# Reading a nanobody's interface with a GntR family regulator

The target, a GntR family transcriptional regulator from Pseudomonadota: MAYHWNDSQPIYLQLADQIKDLILNEDVTTGEALPSVRQLAIDYQVNPITVSKSYQILVDEDLITKKRGLGMFVSDHAKKILHQQQRQEFIDHQWPQVLHKIAQLDIDIDALIESLEKTGRKP

The starting binder, a nanobody (VHH): QVQLQESGGGLVQAGGSLRLSCAASGSTSRINVTGWYRQAPGKQRELLASITSNGSTNYADSVKDRFTISRDNAKNTVYLQINSLKPEDTAVYYCNSRKRLFPLWTKQYWGQGTQVTVSS

Predicted structure:
Amino acid sequence: MAYHWNDSQPIYLQLADQIKDLILNEDVTTGEALPSVRQLAIDYQVNPITVSKSYQILVDEDLITKKRGLGMFVSDHAKKILHQQQRQEFIDHQWPQVLHKIAQLDIDIDALIESLEKTGRKP
Amino acid sequence: QVQLQESGGGLVQAGGSLRLSCAASGSTSRINVTGWYRQAPGKQRELLASITSNGSTNYADSVKDRFTISRDNAKNTVYLQINSLKPEDTAVYYCNSRKRLFPLWTKQYWGQGTQVTVSS
Repeated sequence: MAYHWNDSQPIYLQLADQIKDLILNEDVTTGEALPSVRQLAIDYQVNPITVSKSYQILVDEDLITKKRGLGMFVSDHAKKILHQQQRQEFIDHQWPQVLHKIAQLDIDIDALIESLEKTGRKP
Repeated sequence: QVQLQESGGGLVQAGGSLRLSCAASGSTSRINVTGWYRQAPGKQRELLASITSNGSTNYADSVKDRFTISRDNAKNTVYLQINSLKPEDTAVYYCNSRKRLFPLWTKQYWGQGTQVTVSS
């Protein structure tokens, strides 16, 4: 089955985000190799330049490193960096949008608070 | 990462039945196939049944009339009903899930296994 890209974002951003999710979820971990640019381009049926751009974003953010002659590898601090990035993005941008929607739709706040308490309240 | 926990094994008399459970936790999105395997002492691990994310099932010929694989998506749990058990079904039963990291790249996760012992 061919992979379906979201038309509202450049493919290289979506691919970079997918790789970030794999790192954050520990599906690939420190020191593991990622597929080569050519291998991943064939896999997703995209231009190799698109994969190269995705990998360059990840390199620029210190999430992966290039080891000459060996390929691209997950960096030692990648999960920590991603956790901080994702936490900050949620607090600064996503949560305010959720709060706006709650107000806009008159959603019952008590039900939401109960839901949050079930999901992961620490003792 | 995916953690798999098997349960439901035990001692049973020949002709009996057990239902094995494989509960998945962690990052379970993109799991595309879950299968049940078994390994008797001194033998290679063998695939018994598998179920895809779309619900398609496959069975080894040796068990397809006696074993049934099913899924409860709400519980992230895959079951193996094992009926008409024989002493030769005695083995450690393992759950395996395959997670698709990229369209052509998968990573496998194994549980620790549950012992099934069938007495004559």

The site combines helical target residues, including I19, L22, N25, L40, D43 and Y44, with loop residues such as E26, D27, E32 and P35. The binder meets it mainly through CDR3: positions 101 to 105 make largely nonpolar contacts, while K99, K107 and Y109 make polar ones around target D27. The binder's Q1 and S27 both reach target N25. Numbering is sequential along each chain, with no antibody scheme.

Nothing here was measured in a lab, and both the structures and the outcomes are computed. Each round makes replacements in the parent sequence, the best binder so far, and is compared with it.

## The CDR3 tip and its flank

Is the binder with F102Y/P103L/L104I predicted to be weaker or stronger? Weaker. In the parent sequence, F102 lies against target I19, L22, P35, L40 and Y44. P103 rests on target D43 and Y44, and L104 touches D43 and hydrogen-bonds to it through the backbone. The variant cannot be placed reliably. A hydroxyl on a largely greasy patch or a reshaped loop could be responsible, but this round cannot separate them.

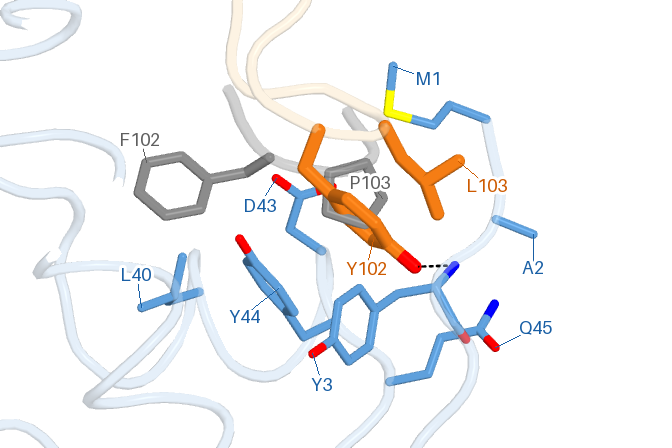
F102Y/P103L near target L40, D43 and Y44, with old side chains in gray, new ones in orange and target residues in blue. The close-ups each come from a single predicted structure, whose polar contacts are dashed; the text follows the consensus of the predictions, so the two can differ.

With Y109K, does the modelled binder become less sticky toward the target? No, it is about equally sticky, and the replacement is not kept. Y109, in CDR3, hydrogen-bonds to target D27, whereas lysine finds no lasting partner despite its complementary charge. Elsewhere, binder Q1 gains a backbone hydrogen bond with target E26 and binder R30 meets target L22, while binder S27 loses its hydrogen bond to target N25 and K99 stops packing against D27. The tyrosine's bond appears dispensable, or is offset by these shifts.

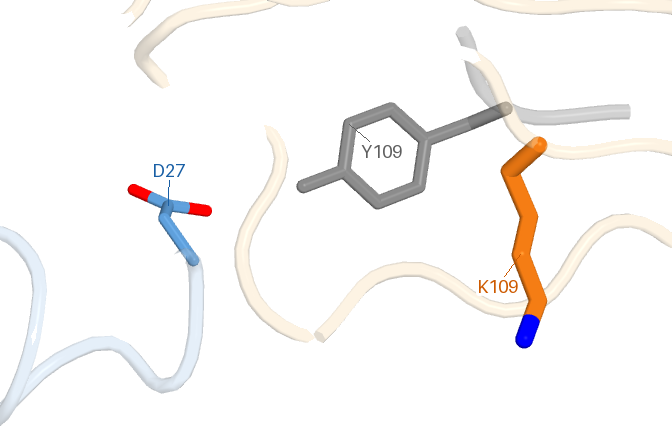
Y109K beside target D27.

## CDR3 against the target's nonpolar patch

By the best estimate, does L101A strengthen, weaken or preserve binding? It is predicted to weaken it. The binder's L101 sits against target L22 and D27, and with alanine no dependable binding arrangement emerges. Since this is a lone replacement, it suggests that a methyl group is too small to cover that surface.

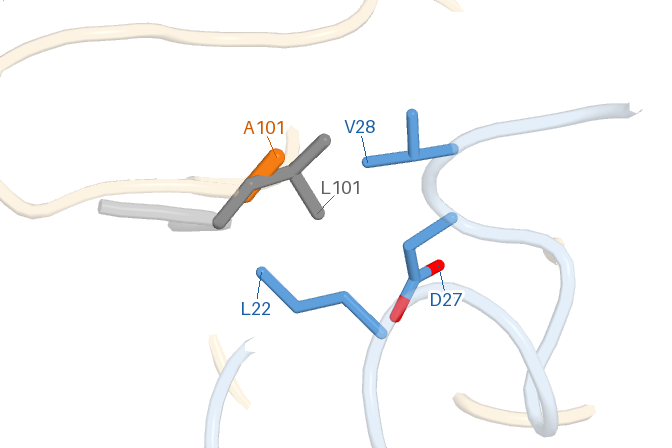
L101A with target L22, D27 and V28.

With S27P/L101R, is predicted binding increased, decreased or unchanged? Decreased. The binder's S27, in CDR1, touches and hydrogen-bonds to target N25, and proline has no donor for such a bond. Arginine at 101 might seem suited to target D27, but it also brings a charge to nonpolar L22. The variant's position on the target is uncertain, and either replacement could be the cause.

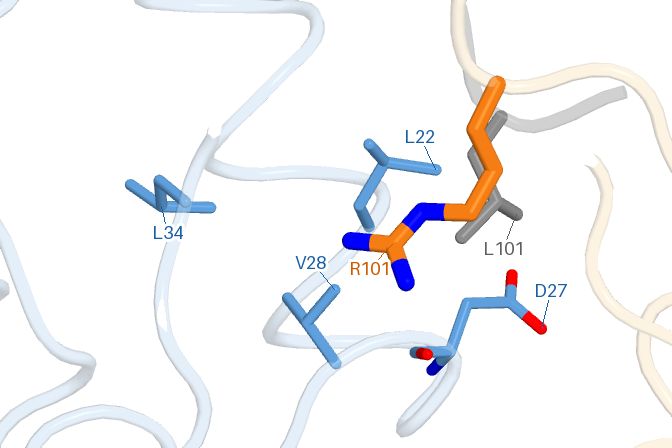
L101R near target L22, D27, V28 and L34, with the variant laid onto the earlier design's pose.

Weaker or stronger in the prediction: the binder with L101E? Weaker. The leucine's contacts with target L22 and D27 give way to a complex too uncertain to read. Glutamate plausibly suits neither partner, since it is costly to strip of water beside L22 and shares the negative charge of D27.

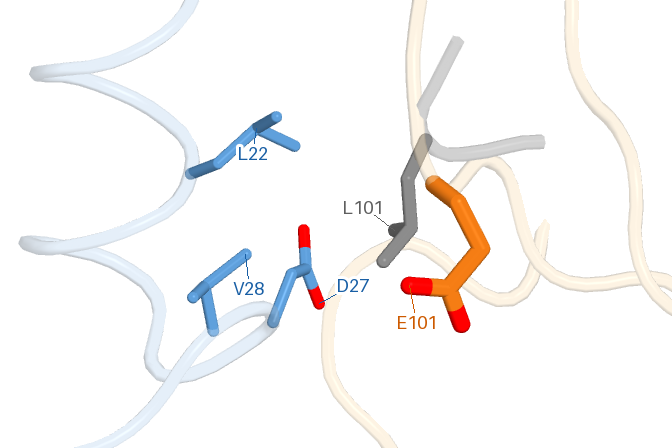
L101E with target L22, D27 and V28.

Is the F102V variant expected to be less sticky toward the target? Yes, less sticky. The binder's phenylalanine spans the patch from target I19 and L22 to P35, L40 and Y44, and the valine variant has no trustworthy placement. Valine is also hydrophobic, so the likely problem is reach: it is short and branches close to the backbone.

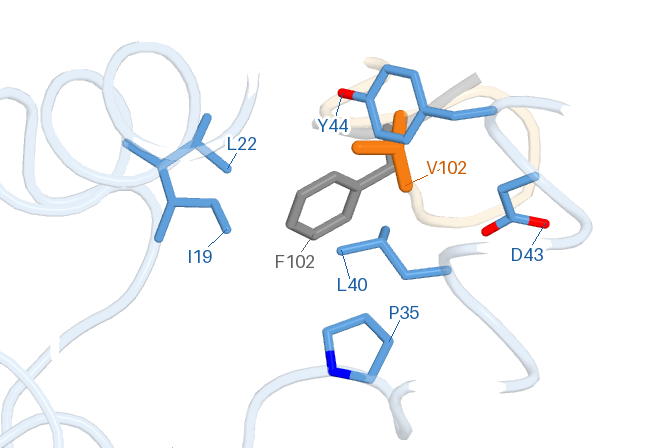
F102V among target I19, L22, P35, L40 and Y44.

Would L101W/P103K/K107Y be estimated to strengthen, weaken or preserve binding? It weakens it, by this estimate, and leaves the binding arrangement unresolved. Tryptophan adds bulk where leucine meets target L22 and D27, and lysine replaces the compact proline beside target D43 and Y44. The binder's K107 hydrogen-bonds to the backbone of D27 and forms a salt bridge with target E32, which tyrosine cannot reproduce. Any of these could contribute.

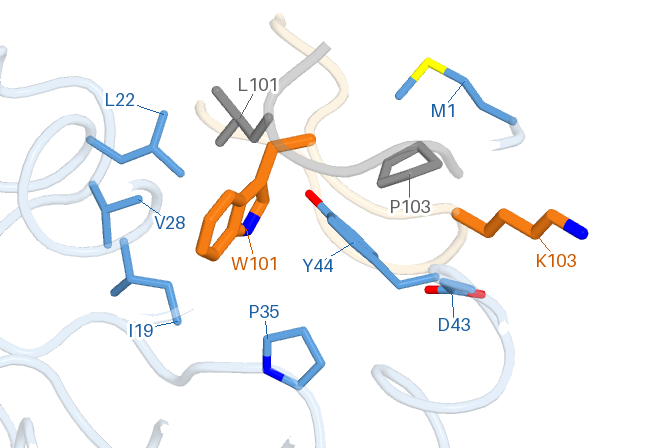
L101W/P103K near target L22, V28, D43 and Y44.

Should the predicted effect of R30K/P103E/W105Q be classed as increased, decreased or unchanged binding? Decreased. The binder's R30, in CDR1, only grazes target Q18, so the CDR3 replacements seem likelier causes. Glutamate at 103 brings an acid toward target D43, and glutamine at 105 removes the ring that lies on target P35. No reliable complex is available to test either idea.

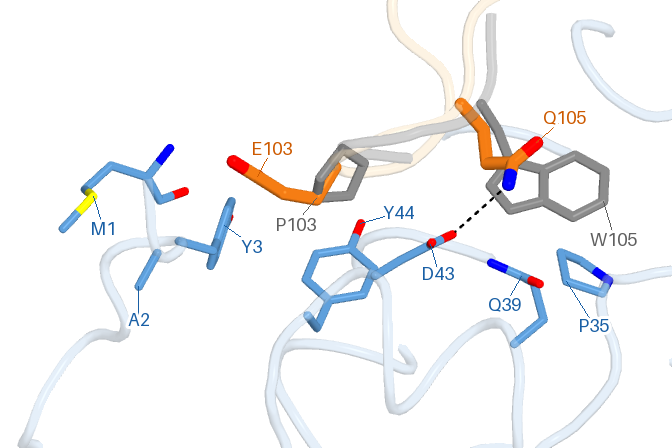
P103E/W105Q near target P35, D43 and Y44.

## The contacts with target L22, D27 and D43

Does the binder with L101I/Y109W come out weaker or stronger in the prediction? Stronger, and it becomes the parent sequence. Isoleucine keeps the leucine's contacts with target L22 and D27, offering the same nonpolar volume in a different shape. W109 only brushes D27, where tyrosine made a hydrogen bond. The contacts do not explain the gain, and neither replacement can be credited alone.

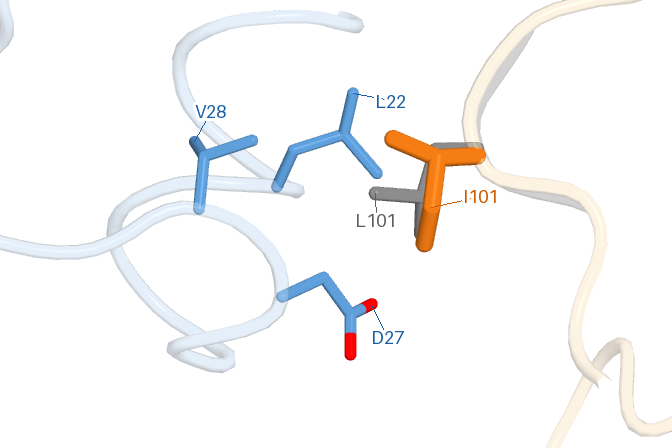
L101I with target L22, D27 and V28.

With R30N/I101L/F102L, does the binder become less sticky in the model? Yes, less sticky, so the parent sequence stays. Binder position 30 loses its faint contacts with target Q18 and L22, and leucine at 101 meets L22 and D27 as isoleucine does. L102 keeps target L22, P35 and Y44 but no longer reaches I19 or L40, although binder W105 picks up target V28. Thinner coverage of the patch may matter, but the three replacements are not separated.

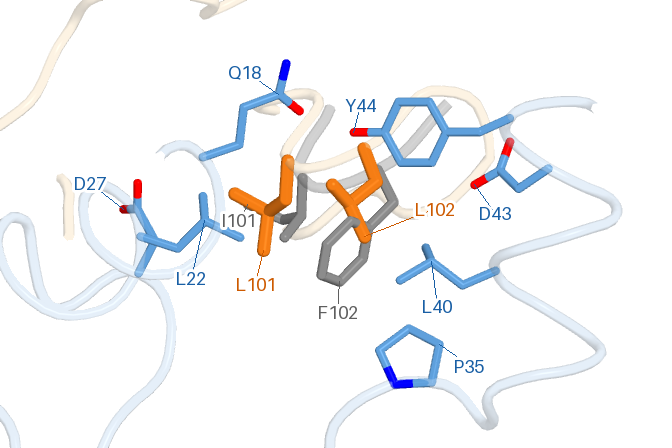
I101L/F102L near target L22, D27, P35, L40 and Y44.

What is the best estimate for L104G: does it strengthen, weaken or preserve binding? It is predicted to strengthen it, and the replacement is carried forward. The binder's L104 lies against target D43, which glycine hardly touches, so the benefit does not come from added contact. Glycine may let the CDR3 turn take a more comfortable shape, or it may simply remove a greasy group from beside an acid.

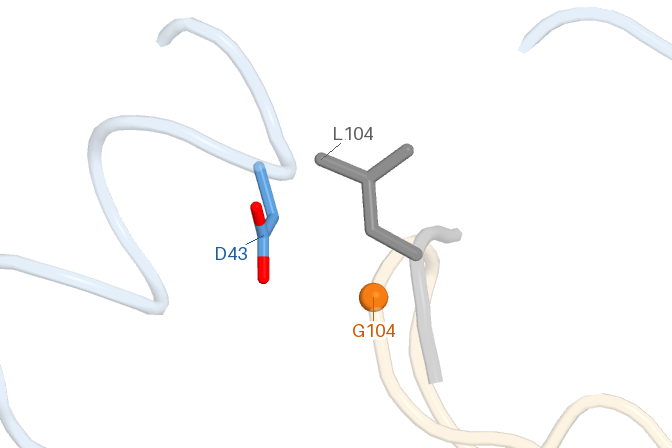
L104G beside target D43.

Is computed binding increased, decreased or unchanged by I101V/F102L/P103A? Increased, and all three enter the parent sequence. V101 still meets target L22 and D27. L102 gives up the phenylalanine's contacts with target L34 and P35 but holds I19, L22, L40 and Y44. A103 stays against target D43 and Y44 and adds a backbone hydrogen bond to Y44, plausibly because alanine has the amide hydrogen that proline lacks. Binder W105 also gains target L34, and W109 settles against D27. F102L has now appeared in both a loss and a gain, so its worth is hard to judge apart from its neighbours.

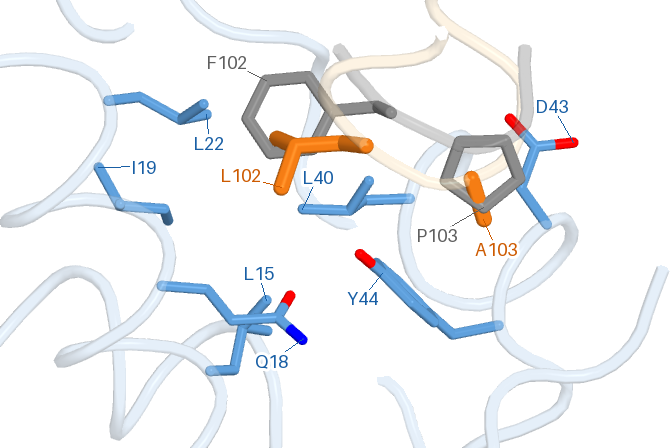
F102L/P103A among target I19, L22, L40, D43 and Y44.

## The CDR3 turn and CDR1

Weaker or stronger, as modelled: the binder with L102N/A103I/W105F? Much weaker, with no credible placement on the target. Asparagine puts a polar amide where L102 covers target I19, L22, L40 and Y44. Isoleucine may crowd the spot where A103 approaches D43 and Y44, and phenylalanine offers a smaller ring than W105 spreads over target V28, L34 and P35. Their shares of the loss are unknown.

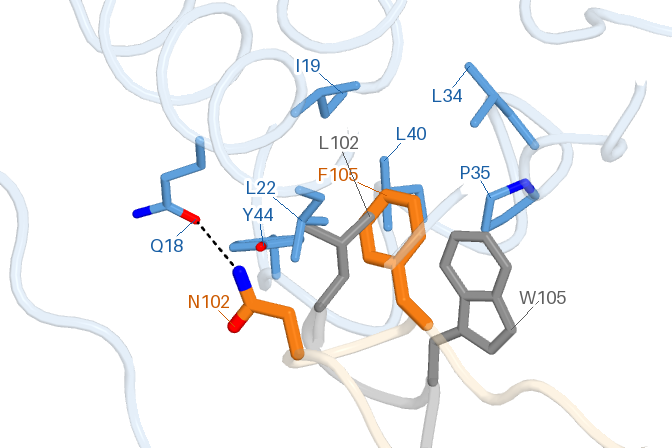
L102N/W105F near target I19, L22, L34, P35, L40 and Y44.

Does S27K/A103L/G104N make the binder less sticky in the prediction? Yes, far less sticky, and its position on the target is unclear. In the parent sequence, binder S27 touches target N25 and hydrogen-bonds to target D27, a close fit that a long lysine may not match. Leucine enlarges the side chain beside target D43 and Y44, and asparagine replaces the flexible glycine that skims D43. Crowding at the turn is plausible, though not isolated.

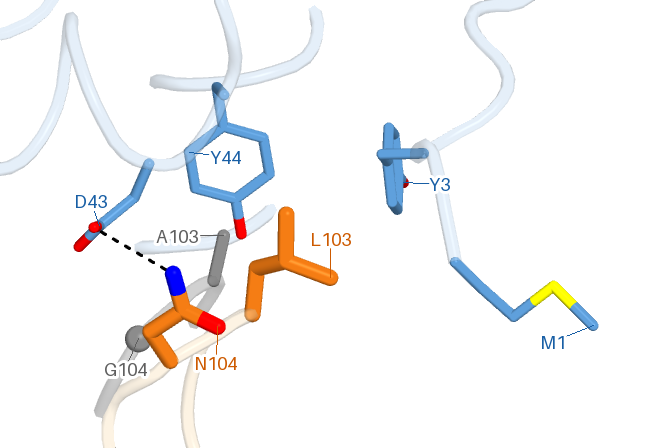
A103L/G104N near target Y3, D43 and Y44.

Is R30G/N32I/V101I estimated to strengthen, weaken or preserve binding? It strengthens it, by this estimate, and the variant is the new parent sequence. Binder positions 30 and 32, both in CDR1, have no consistent target contact before or after, while I101 meets target L22 and D27 as valine does. Binder R100 gains a contact with target Y3, and W109 loses its packing against D27. Isoleucine may fill its spot better, or CDR1 may influence the shape of CDR3, but the contacts do not settle this.

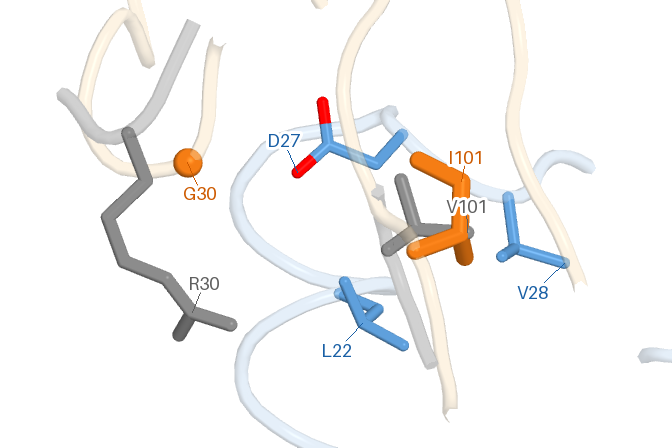
R30G/V101I with target L22, D27 and V28.

## The surface around target D27

How would K99H be classed: increased, decreased or unchanged binding? Predicted binding is greatly decreased. The binder's K99, in CDR3, forms a salt bridge with target D27, and the histidine variant yields no dependable complex. Histidine is shorter and mostly uncharged near neutral pH, so this lone replacement suggests that the charge, the reach or both are needed.

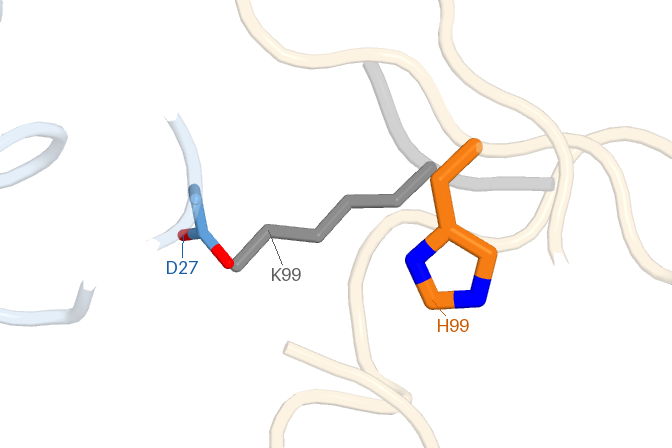
K99H beside target D27.

Is the binder with I101F expected to be weaker or stronger? Much weaker. I101 fits against target L22 and D27, whereas the phenylalanine variant cannot be positioned with confidence. The ring is hydrophobic but probably too broad and rigid for this spot, which agrees with the loss in the round that included tryptophan here.

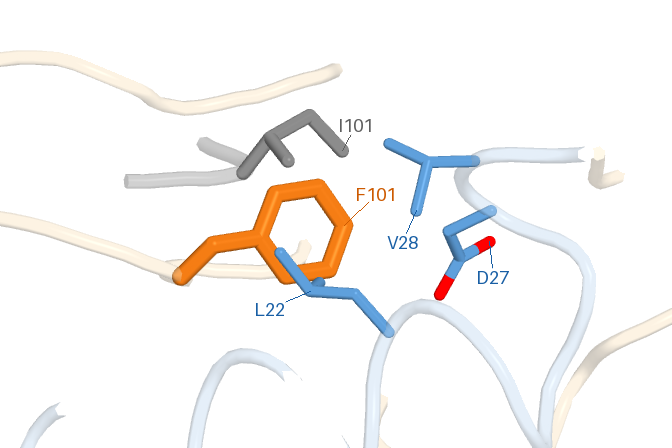
I101F with target L22, D27 and V28.

## What the target wants from a binder

The best design overall carries R30G/N32I/L101I/F102L/P103A/L104G/Y109W. Its modelled interface is confident, and it is predicted to bind far better than the starting binder.

Its sequence: QVQLQESGGGLVQAGGSLRLSCAASGSTSGIIVTGWYRQAPGKQRELLASITSNGSTNYADSVKDRFTISRDNAKNTVYLQINSLKPEDTAVYYCNSRKRILAGWTKQWWGQGTQVTVSS

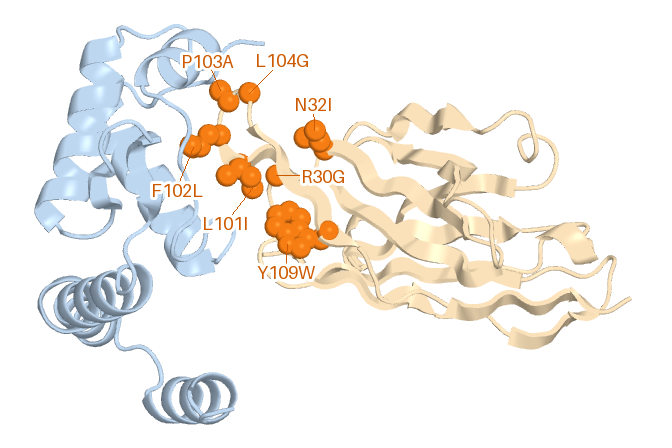
The whole final complex, with the target in pale blue, the binder in pale orange and the side chains that differ from the start as orange spheres.

The predictions favor a nonpolar CDR3 core of closely matched size. Binder position 101 suits a branched aliphatic side chain against target L22 and D27, with isoleucine in the best design and leucine or valine also workable. Position 102 needs enough hydrophobic reach, from leucine or phenylalanine, to cover target I19, L22, P35, L40 and Y44. The turn does best with small residues: A103, whose backbone bonds to target Y44, followed by G104.

Around this core, the predictions favor keeping binder K99 for its salt bridge with target D27. The best design also retains W105 on target V28, L34 and P35, K107 at target D27 and E32, and S27 at target N25 and D27, though these three were only replaced in combination. Binder Q1, never replaced, holds target N25 to D27. Positions 30, 32 and 109 need no firm contact.

The predictions argue against alanine, charged residues or aromatic rings at 101, valine at 102 and histidine at 99. Polar groups at 102 and larger or charged side chains at 103 also look unfavorable, although that evidence comes only from combined replacements.